Substitutions in a minibinder against a DUF4440 domain protein

Target, a DUF4440 domain-containing protein from Actinomycetota: MSAQDDAELVRRGYEAFIAGDMEWLNEHLHENVVWHVPGHNVTSGDYRGREDVLGFFAKAVQLALPEFEMHDIVASDDHVVALTTIRWRRNDNGETFQDRIGQVFHLLEGQVVEVWTMGEDLAGYDRFLEGAPA

Starting binder, 82 residues: MSRAERFAKEFLEALEKAKDEDEVIEVLEKALDYYEELTRSNGELDAEEKFALAFILAEAQKKFGSPSIREIAEKIAKLLNR

The site is a largely nonpolar patch around target Phe17, Met22, Leu25, Leu54, Val61 and Leu65, bordered by polar residues such as Glu23, Asn26 and Asn91. The binder covers it mainly with helix 3, with helix 1 at one edge. All structures and binding outcomes here are a model's predictions, and none has been measured.

Round 1 changes binder glutamine 61 to isoleucine. The glutamine, in helix 3, rests against target Asn91. The variant scores far below the starting design, and the model cannot place it reliably. A branched nonpolar side chain may be a poor neighbor for the asparagine's amide.

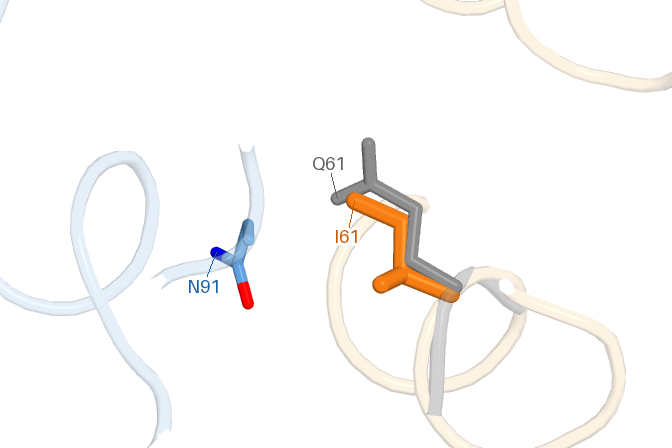
Glutamine 61 to isoleucine near target Asn91, with the variant laid onto the earlier pose, the old side chain gray, the new one orange and target residues blue. In every panel, a dashed line is a polar contact in that particular model; the description keeps to bonds found in a majority of the models.

Round 2 takes binder lysine 62, a helix 3 residue that forms a salt bridge with target Glu67, to glutamine. The modelled interaction gets much stronger, and this becomes the current lead. The new glutamine lies against target Leu65 and Arg89 and hydrogen bonds to Asn91 and the Arg89 backbone. A neutral amide, able to donate and accept hydrogen bonds, probably suits this spot better than a positive charge near an arginine.

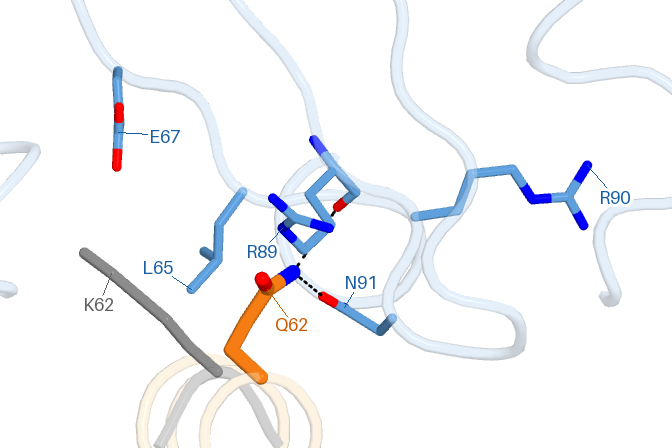
Lysine 62 to glutamine, with target Leu65, Glu67, Arg89 and Asn91.

Round 3 changes that same binder residue, now engaging target Leu65, Arg89 and Asn91, from glutamine 62 to aspartate. This is computed to be strongly unfavorable. No dependable binding arrangement emerges. Aspartate is shorter and cannot donate a side-chain hydrogen bond to a backbone carbonyl, which may outweigh any attraction to the arginine.

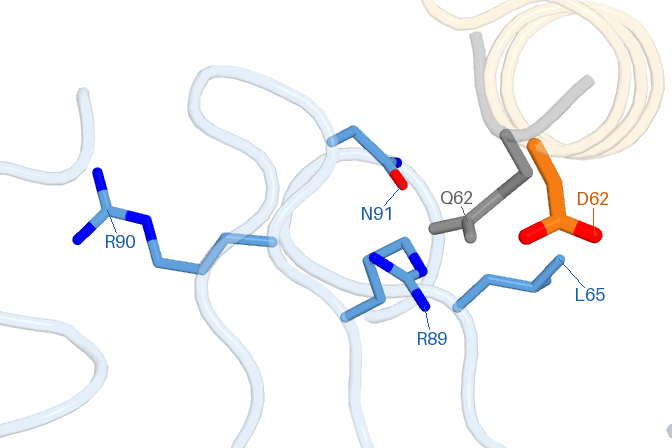
Glutamine 62 to aspartate, with target Leu65, Arg89 and Asn91.

In round 4 the substitution is binder alanine 54 to phenylalanine, where helix 3 meets target Ala58. It comes out far behind in the prediction, with the binder's position left uncertain. The two helices probably approach too closely to admit a ring.

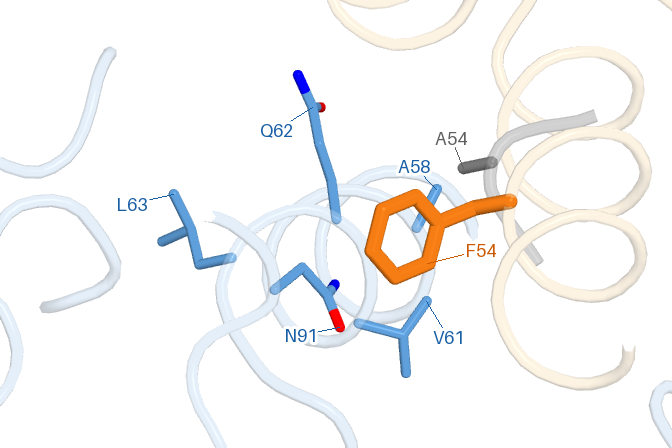
Alanine 54 to phenylalanine, with target Ala58, Val61 and Gln62.

Round 5 changes binder glutamate 48 to leucine. The glutamate, early in helix 3, touches target Met22 and hydrogen bonds to target Asn26. The variant scores above the current lead and replaces it. Leucine gives up the hydrogen bond and sits between target Met22 and Leu54, while binder Phe51 gains contact with target Leu54 and binder Phe55 with target Met22. Covering these nonpolar side chains with hydrocarbon is likely worth more than the lost polar contact.

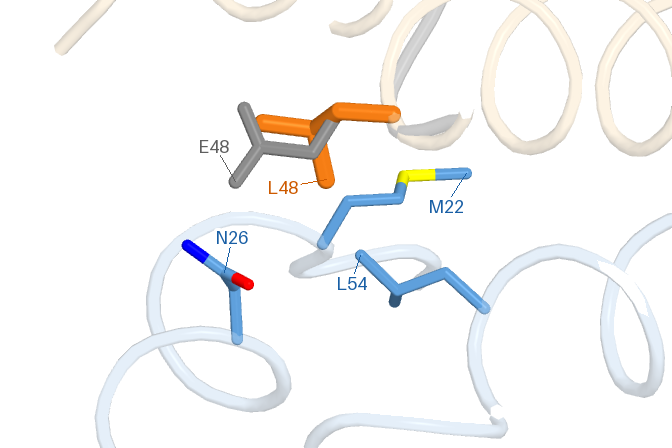
Glutamate 48 to leucine, with target Met22, Asn26 and Leu54.

Round 6 pairs two binder substitutions, methionine 1 to leucine and asparagine 81 to phenylalanine. The terminal methionine only grazes target Glu23, and the helix 4 asparagine only grazes target Gln62. Together they are expected to hurt considerably. The binder shifts, with Leu1 finding no consistent partner and Phe81 reaching target His71, Leu83, Thr84 and Arg100. Binder Leu48 loses target Leu54, and binder Phe51 loses target Phe17. The new ring may draw the binder off its patch, though neither substitution is tested alone.

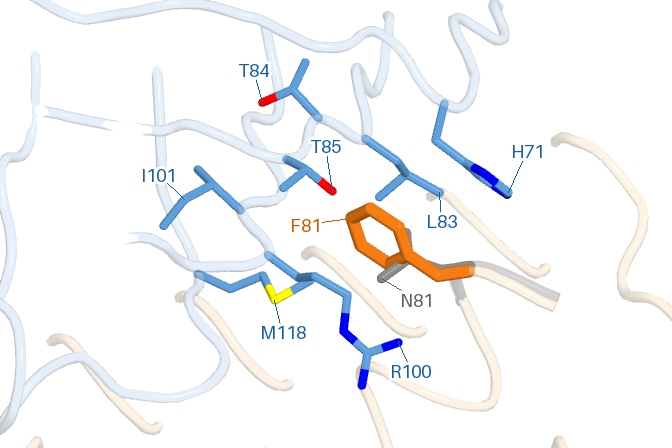
Asparagine 81 to phenylalanine, with the old binder laid onto the new pose beside target His71, Leu83, Thr84 and Arg100.

Round 7 turns to the start of helix 3 with binder alanine 47 to glycine. The alanine contacts target Glu51 and Leu54. The prediction is about level, so the current lead stays. Glycine makes a backbone hydrogen bond to target Glu51, which may offset the loss of the methyl group and of some neighboring contacts.

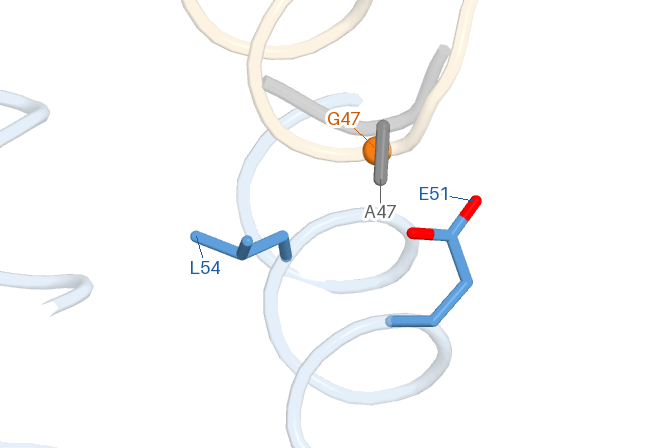
Alanine 47 to glycine, with target Glu51 and Leu54.

Round 8 combines binder glutamate 5 to methionine and alanine 52 to methionine. The helix 1 glutamate touches target Glu23 and hydrogen bonds to its backbone, but lies near the like charges of that residue and target Asp21. The helix 3 alanine just reaches target Met22. The pair is computed to be favorable and is carried forward. Both new methionines lie against target Met22, and binder Met5 also meets target Glu23. Binder Ser2 gains hydrogen bonds to target Glu23, and the backbone of binder Gln62 gains one to target Arg89. Less charge repulsion and better burial of target Met22 are both plausible reasons, and the credit cannot be divided.

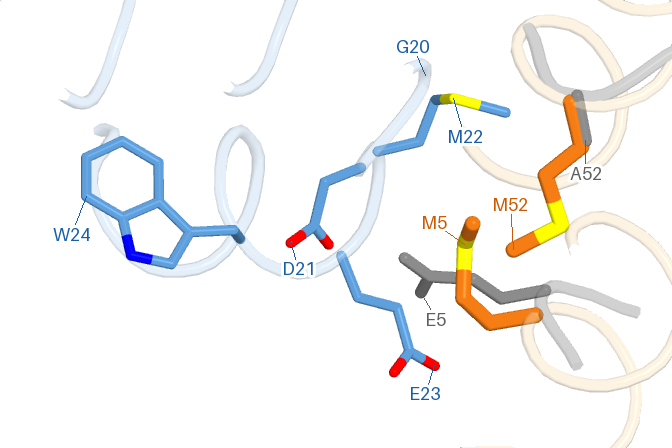
Glutamate 5 to methionine and alanine 52 to methionine, with target Asp21, Met22 and Glu23.

Round 9 changes binder phenylalanine 55 to leucine in the middle of helix 3, where the ring spans target Ala19, Gly20 and Met22. The modelled interaction gets much weaker. Of those partners leucine keeps only Met22, and the backbone of binder Gln62 loses its hydrogen bond to target Arg89. A short, branched side chain may lack the reach to fill this space.

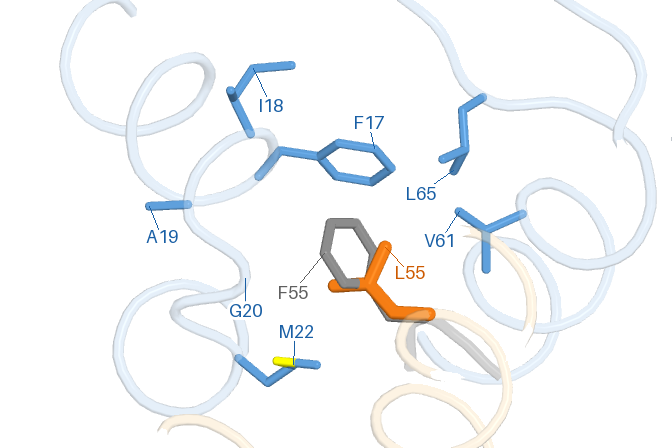
Phenylalanine 55 to leucine, with target Ala19, Gly20 and Met22.

For round 10, the substitution is binder alanine 58 to glycine, removing a helix 3 methyl group that rests on target Leu65. The result scores well below the current lead. Glycine only brushes target Val61, Leu65 and Asn91, and binder Gln62 loses part of its hydrogen bonding to target Arg89. A gap in the packing and a more flexible helix could both contribute.

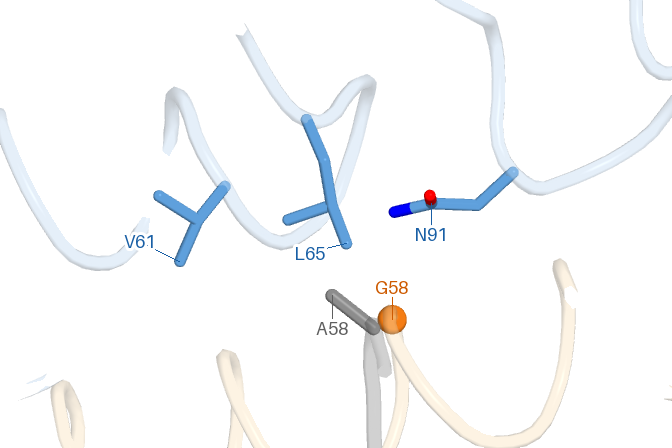
Alanine 58 to glycine, with target Val61, Leu65 and Asn91.

Round 11 changes binder glutamate 44 to lysine, in a loop position with no lasting target contact. Predicted binding is essentially unchanged, and the substitution is not kept. The lysine also stays clear of the target, which probably explains why reversing the charge matters so little.

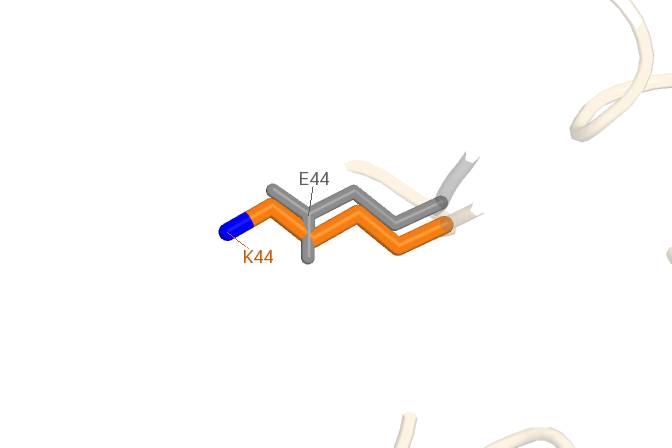
Glutamate 44 to lysine, with no target residue near enough to draw.

Round 12 tests binder lysine 50 to alanine. This helix 3 lysine makes only glancing contact with target Ala58. The variant scores about even with the current lead, which is retained. Alanine keeps the same faint contact, suggesting that the long charged side chain adds little at the interface.

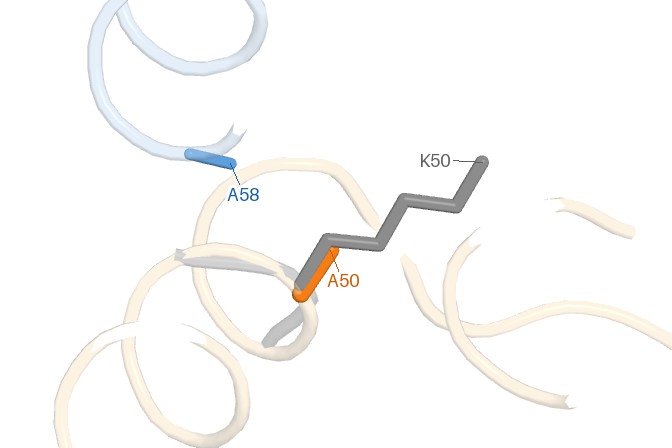
Lysine 50 to alanine, with target Ala58.

Round 13 returns to the ring over target Ala19, Gly20 and Met22, with binder phenylalanine 55 to methionine. The modelled interaction holds roughly steady, and the current lead keeps its phenylalanine. Methionine contacts target Met22 and reaches target Phe17, so its length and flexibility may provide what leucine could not. The backbone hydrogen bond from binder Gln62 to target Arg89 disappears here too, so that loss alone cannot explain the leucine result.

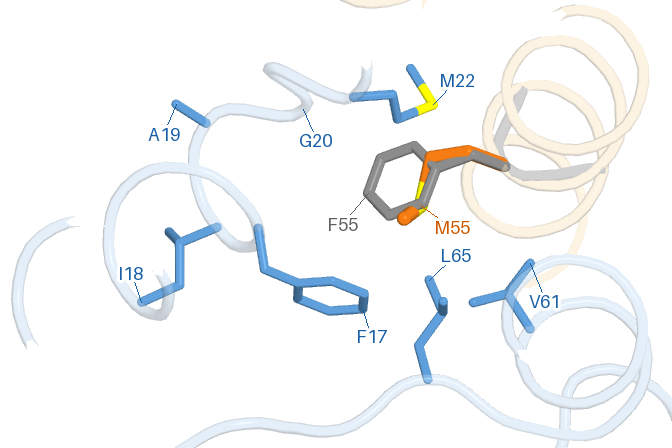
Phenylalanine 55 to methionine, with target Phe17, Ala19, Gly20 and Met22.

Round 14 changes binder alanine 47, next to target Glu51 and Leu54, to phenylalanine. The substitution is expected to hurt badly, and the model settles on no trustworthy complex. Since glycine is tolerated here, the likely problem is too much bulk against the target helix.

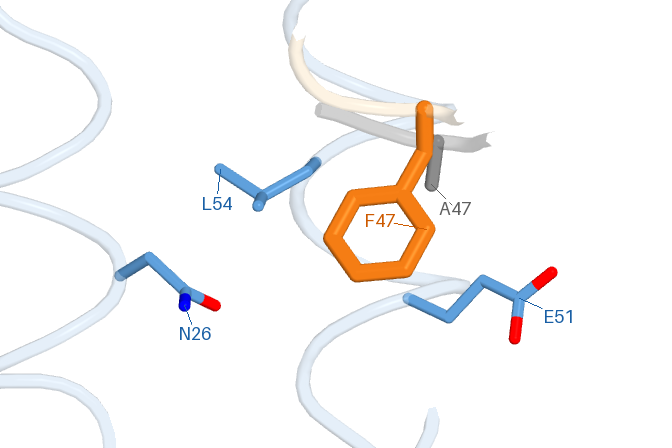
Alanine 47 to phenylalanine, with target Asn26, Glu51 and Leu54.

In round 15, binder leucine 48 to phenylalanine alters the side chain lying between target Met22 and Leu54. It is computed to be highly unfavorable. The ring touches target Met22 and Glu23 and no longer meets Leu54. Binder Phe51 loses target Phe17, Leu25 and Leu54 and meets Gly20 instead. The larger neighbor appears to dislodge it from its hydrophobic seat.

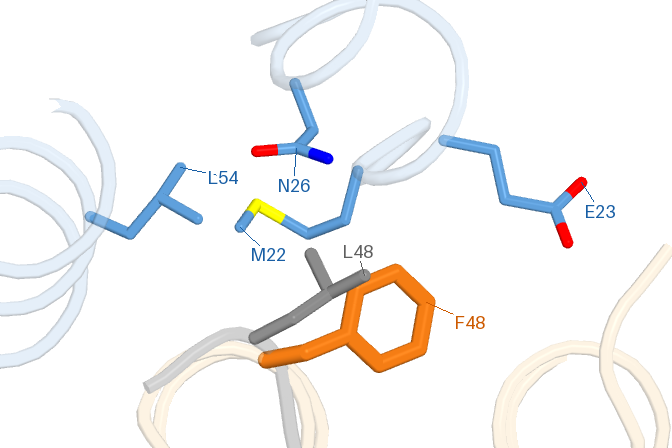
Leucine 48 to phenylalanine, with target Met22, Glu23 and Leu54.

Round 16 changes binder glutamine 62 to arginine. The glutamine lies against target Leu65 and hydrogen bonds to target Arg89 and Asn91. The variant comes out a long way behind in the prediction. Arginine retains only a light touch on target Leu65, and the hydrogen bonds are gone. Its size and its charge near target Arg89 probably both count against it, in keeping with lysine's poorer showing here.

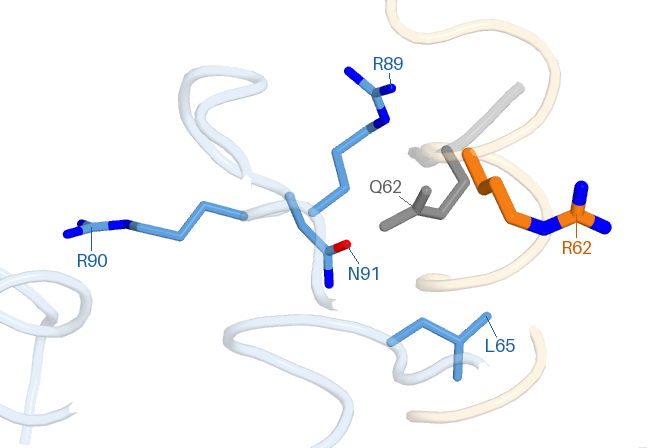
Glutamine 62 to arginine, with target Leu65, Arg89 and Asn91.

Round 17 tries binder alanine 54 to lysine, at a position now contacting target Ala58 and Gln62. It scores far below the current lead and cannot be positioned with confidence. An aromatic ring and a flexible charged chain give the same outcome, which points to lack of room as the shared cause.

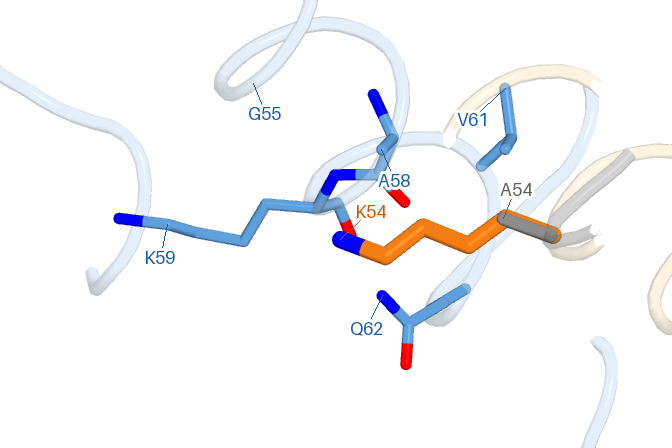
Alanine 54 to lysine, with the variant laid onto the earlier pose beside target Ala58, Lys59 and Gln62.

Round 18 takes binder alanine 47 to leucine, again beside target Glu51 and Leu54. The modelled interaction gets sharply weaker. Leucine keeps only the contact with target Glu51. Binder Phe51 loses target Phe17, Leu25 and Leu54, and both it and binder Met52 now touch target Gly20. Even moderate bulk here seems to lever helix 3 out of place.

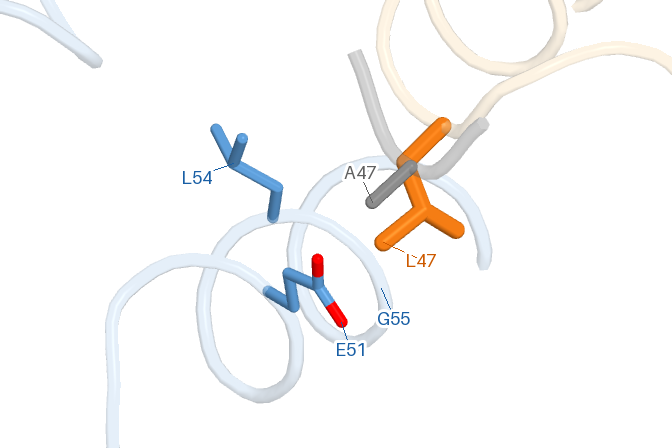
Alanine 47 to leucine, with target Glu51, Leu54 and Gly55.

Round 19 changes binder leucine 48 to alanine, trimming the side chain that links target Met22 and Leu54. The variant comes out behind in the prediction, though by less than phenylalanine at this position. Alanine touches only target Met22, binder Phe51 loses target Leu54, and binder Ser2 loses a hydrogen bond to target Glu23. Alanine seems too small for a space that leucine fills and phenylalanine overfills.

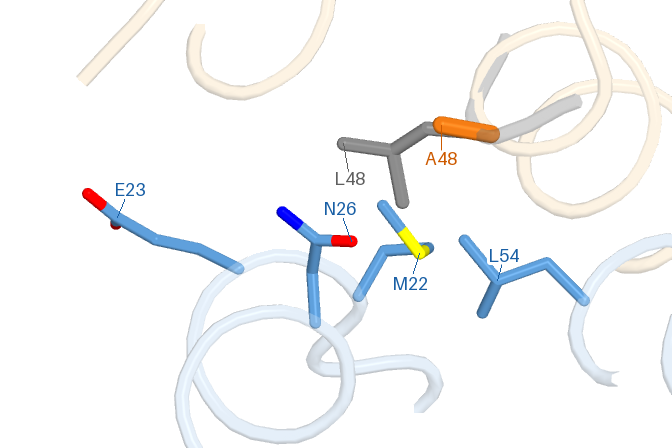
Leucine 48 to alanine, with target Met22, Asn26 and Leu54.

The best design overall is the one from round 8, which carries glutamate 5 to methionine, glutamate 48 to leucine, alanine 52 to methionine and lysine 62 to glutamine. It scores far above the starting binder, and its interface is predicted with confidence.

Final binder: MSRAMRFAKEFLEALEKAKDEDEVIEVLEKALDYYEELTRSNGELDALEKFMLAFILAEAQQKFGSPSIREIAEKIAKLLNR

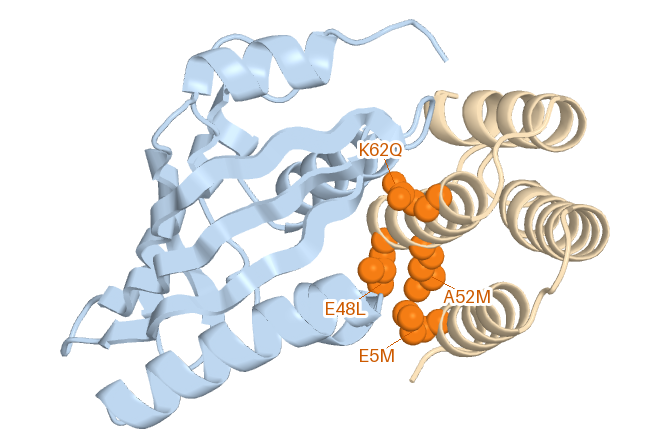
The whole final complex, with the target pale blue, the binder pale orange and side chains that differ from the start as orange spheres.

Against this target, the predictions favor a closely fitted nonpolar face on helix 3. At its center, binder Phe51 contacts target Phe17, Met22, Leu25, Leu54, Phe57, Ala58 and Val61. It is never substituted, but several of the poorest variants disturb its contacts. Beside it, binder position 48 does best with leucine, and position 55 with phenylalanine or methionine rather than leucine. Methionines at binder positions 5 and 52, favored as a pair, further enclose target Met22 and remove a negative charge near target Asp21 and Glu23.

Where the helices come close, the predictions favor small binder residues: alanine or glycine at 47, and alanine at 54 and 58. At the polar end they favor glutamine at binder positions 61 and 62, the latter hydrogen bonding to target Arg89 and Asn91. Binder positions 44 and 50 tolerate the changes tried. The substitutions to avoid, by these predictions, are bulk at 47 or 54, a ring or an alanine at 48, glycine at 58, isoleucine at 61 and a charged side chain at 62.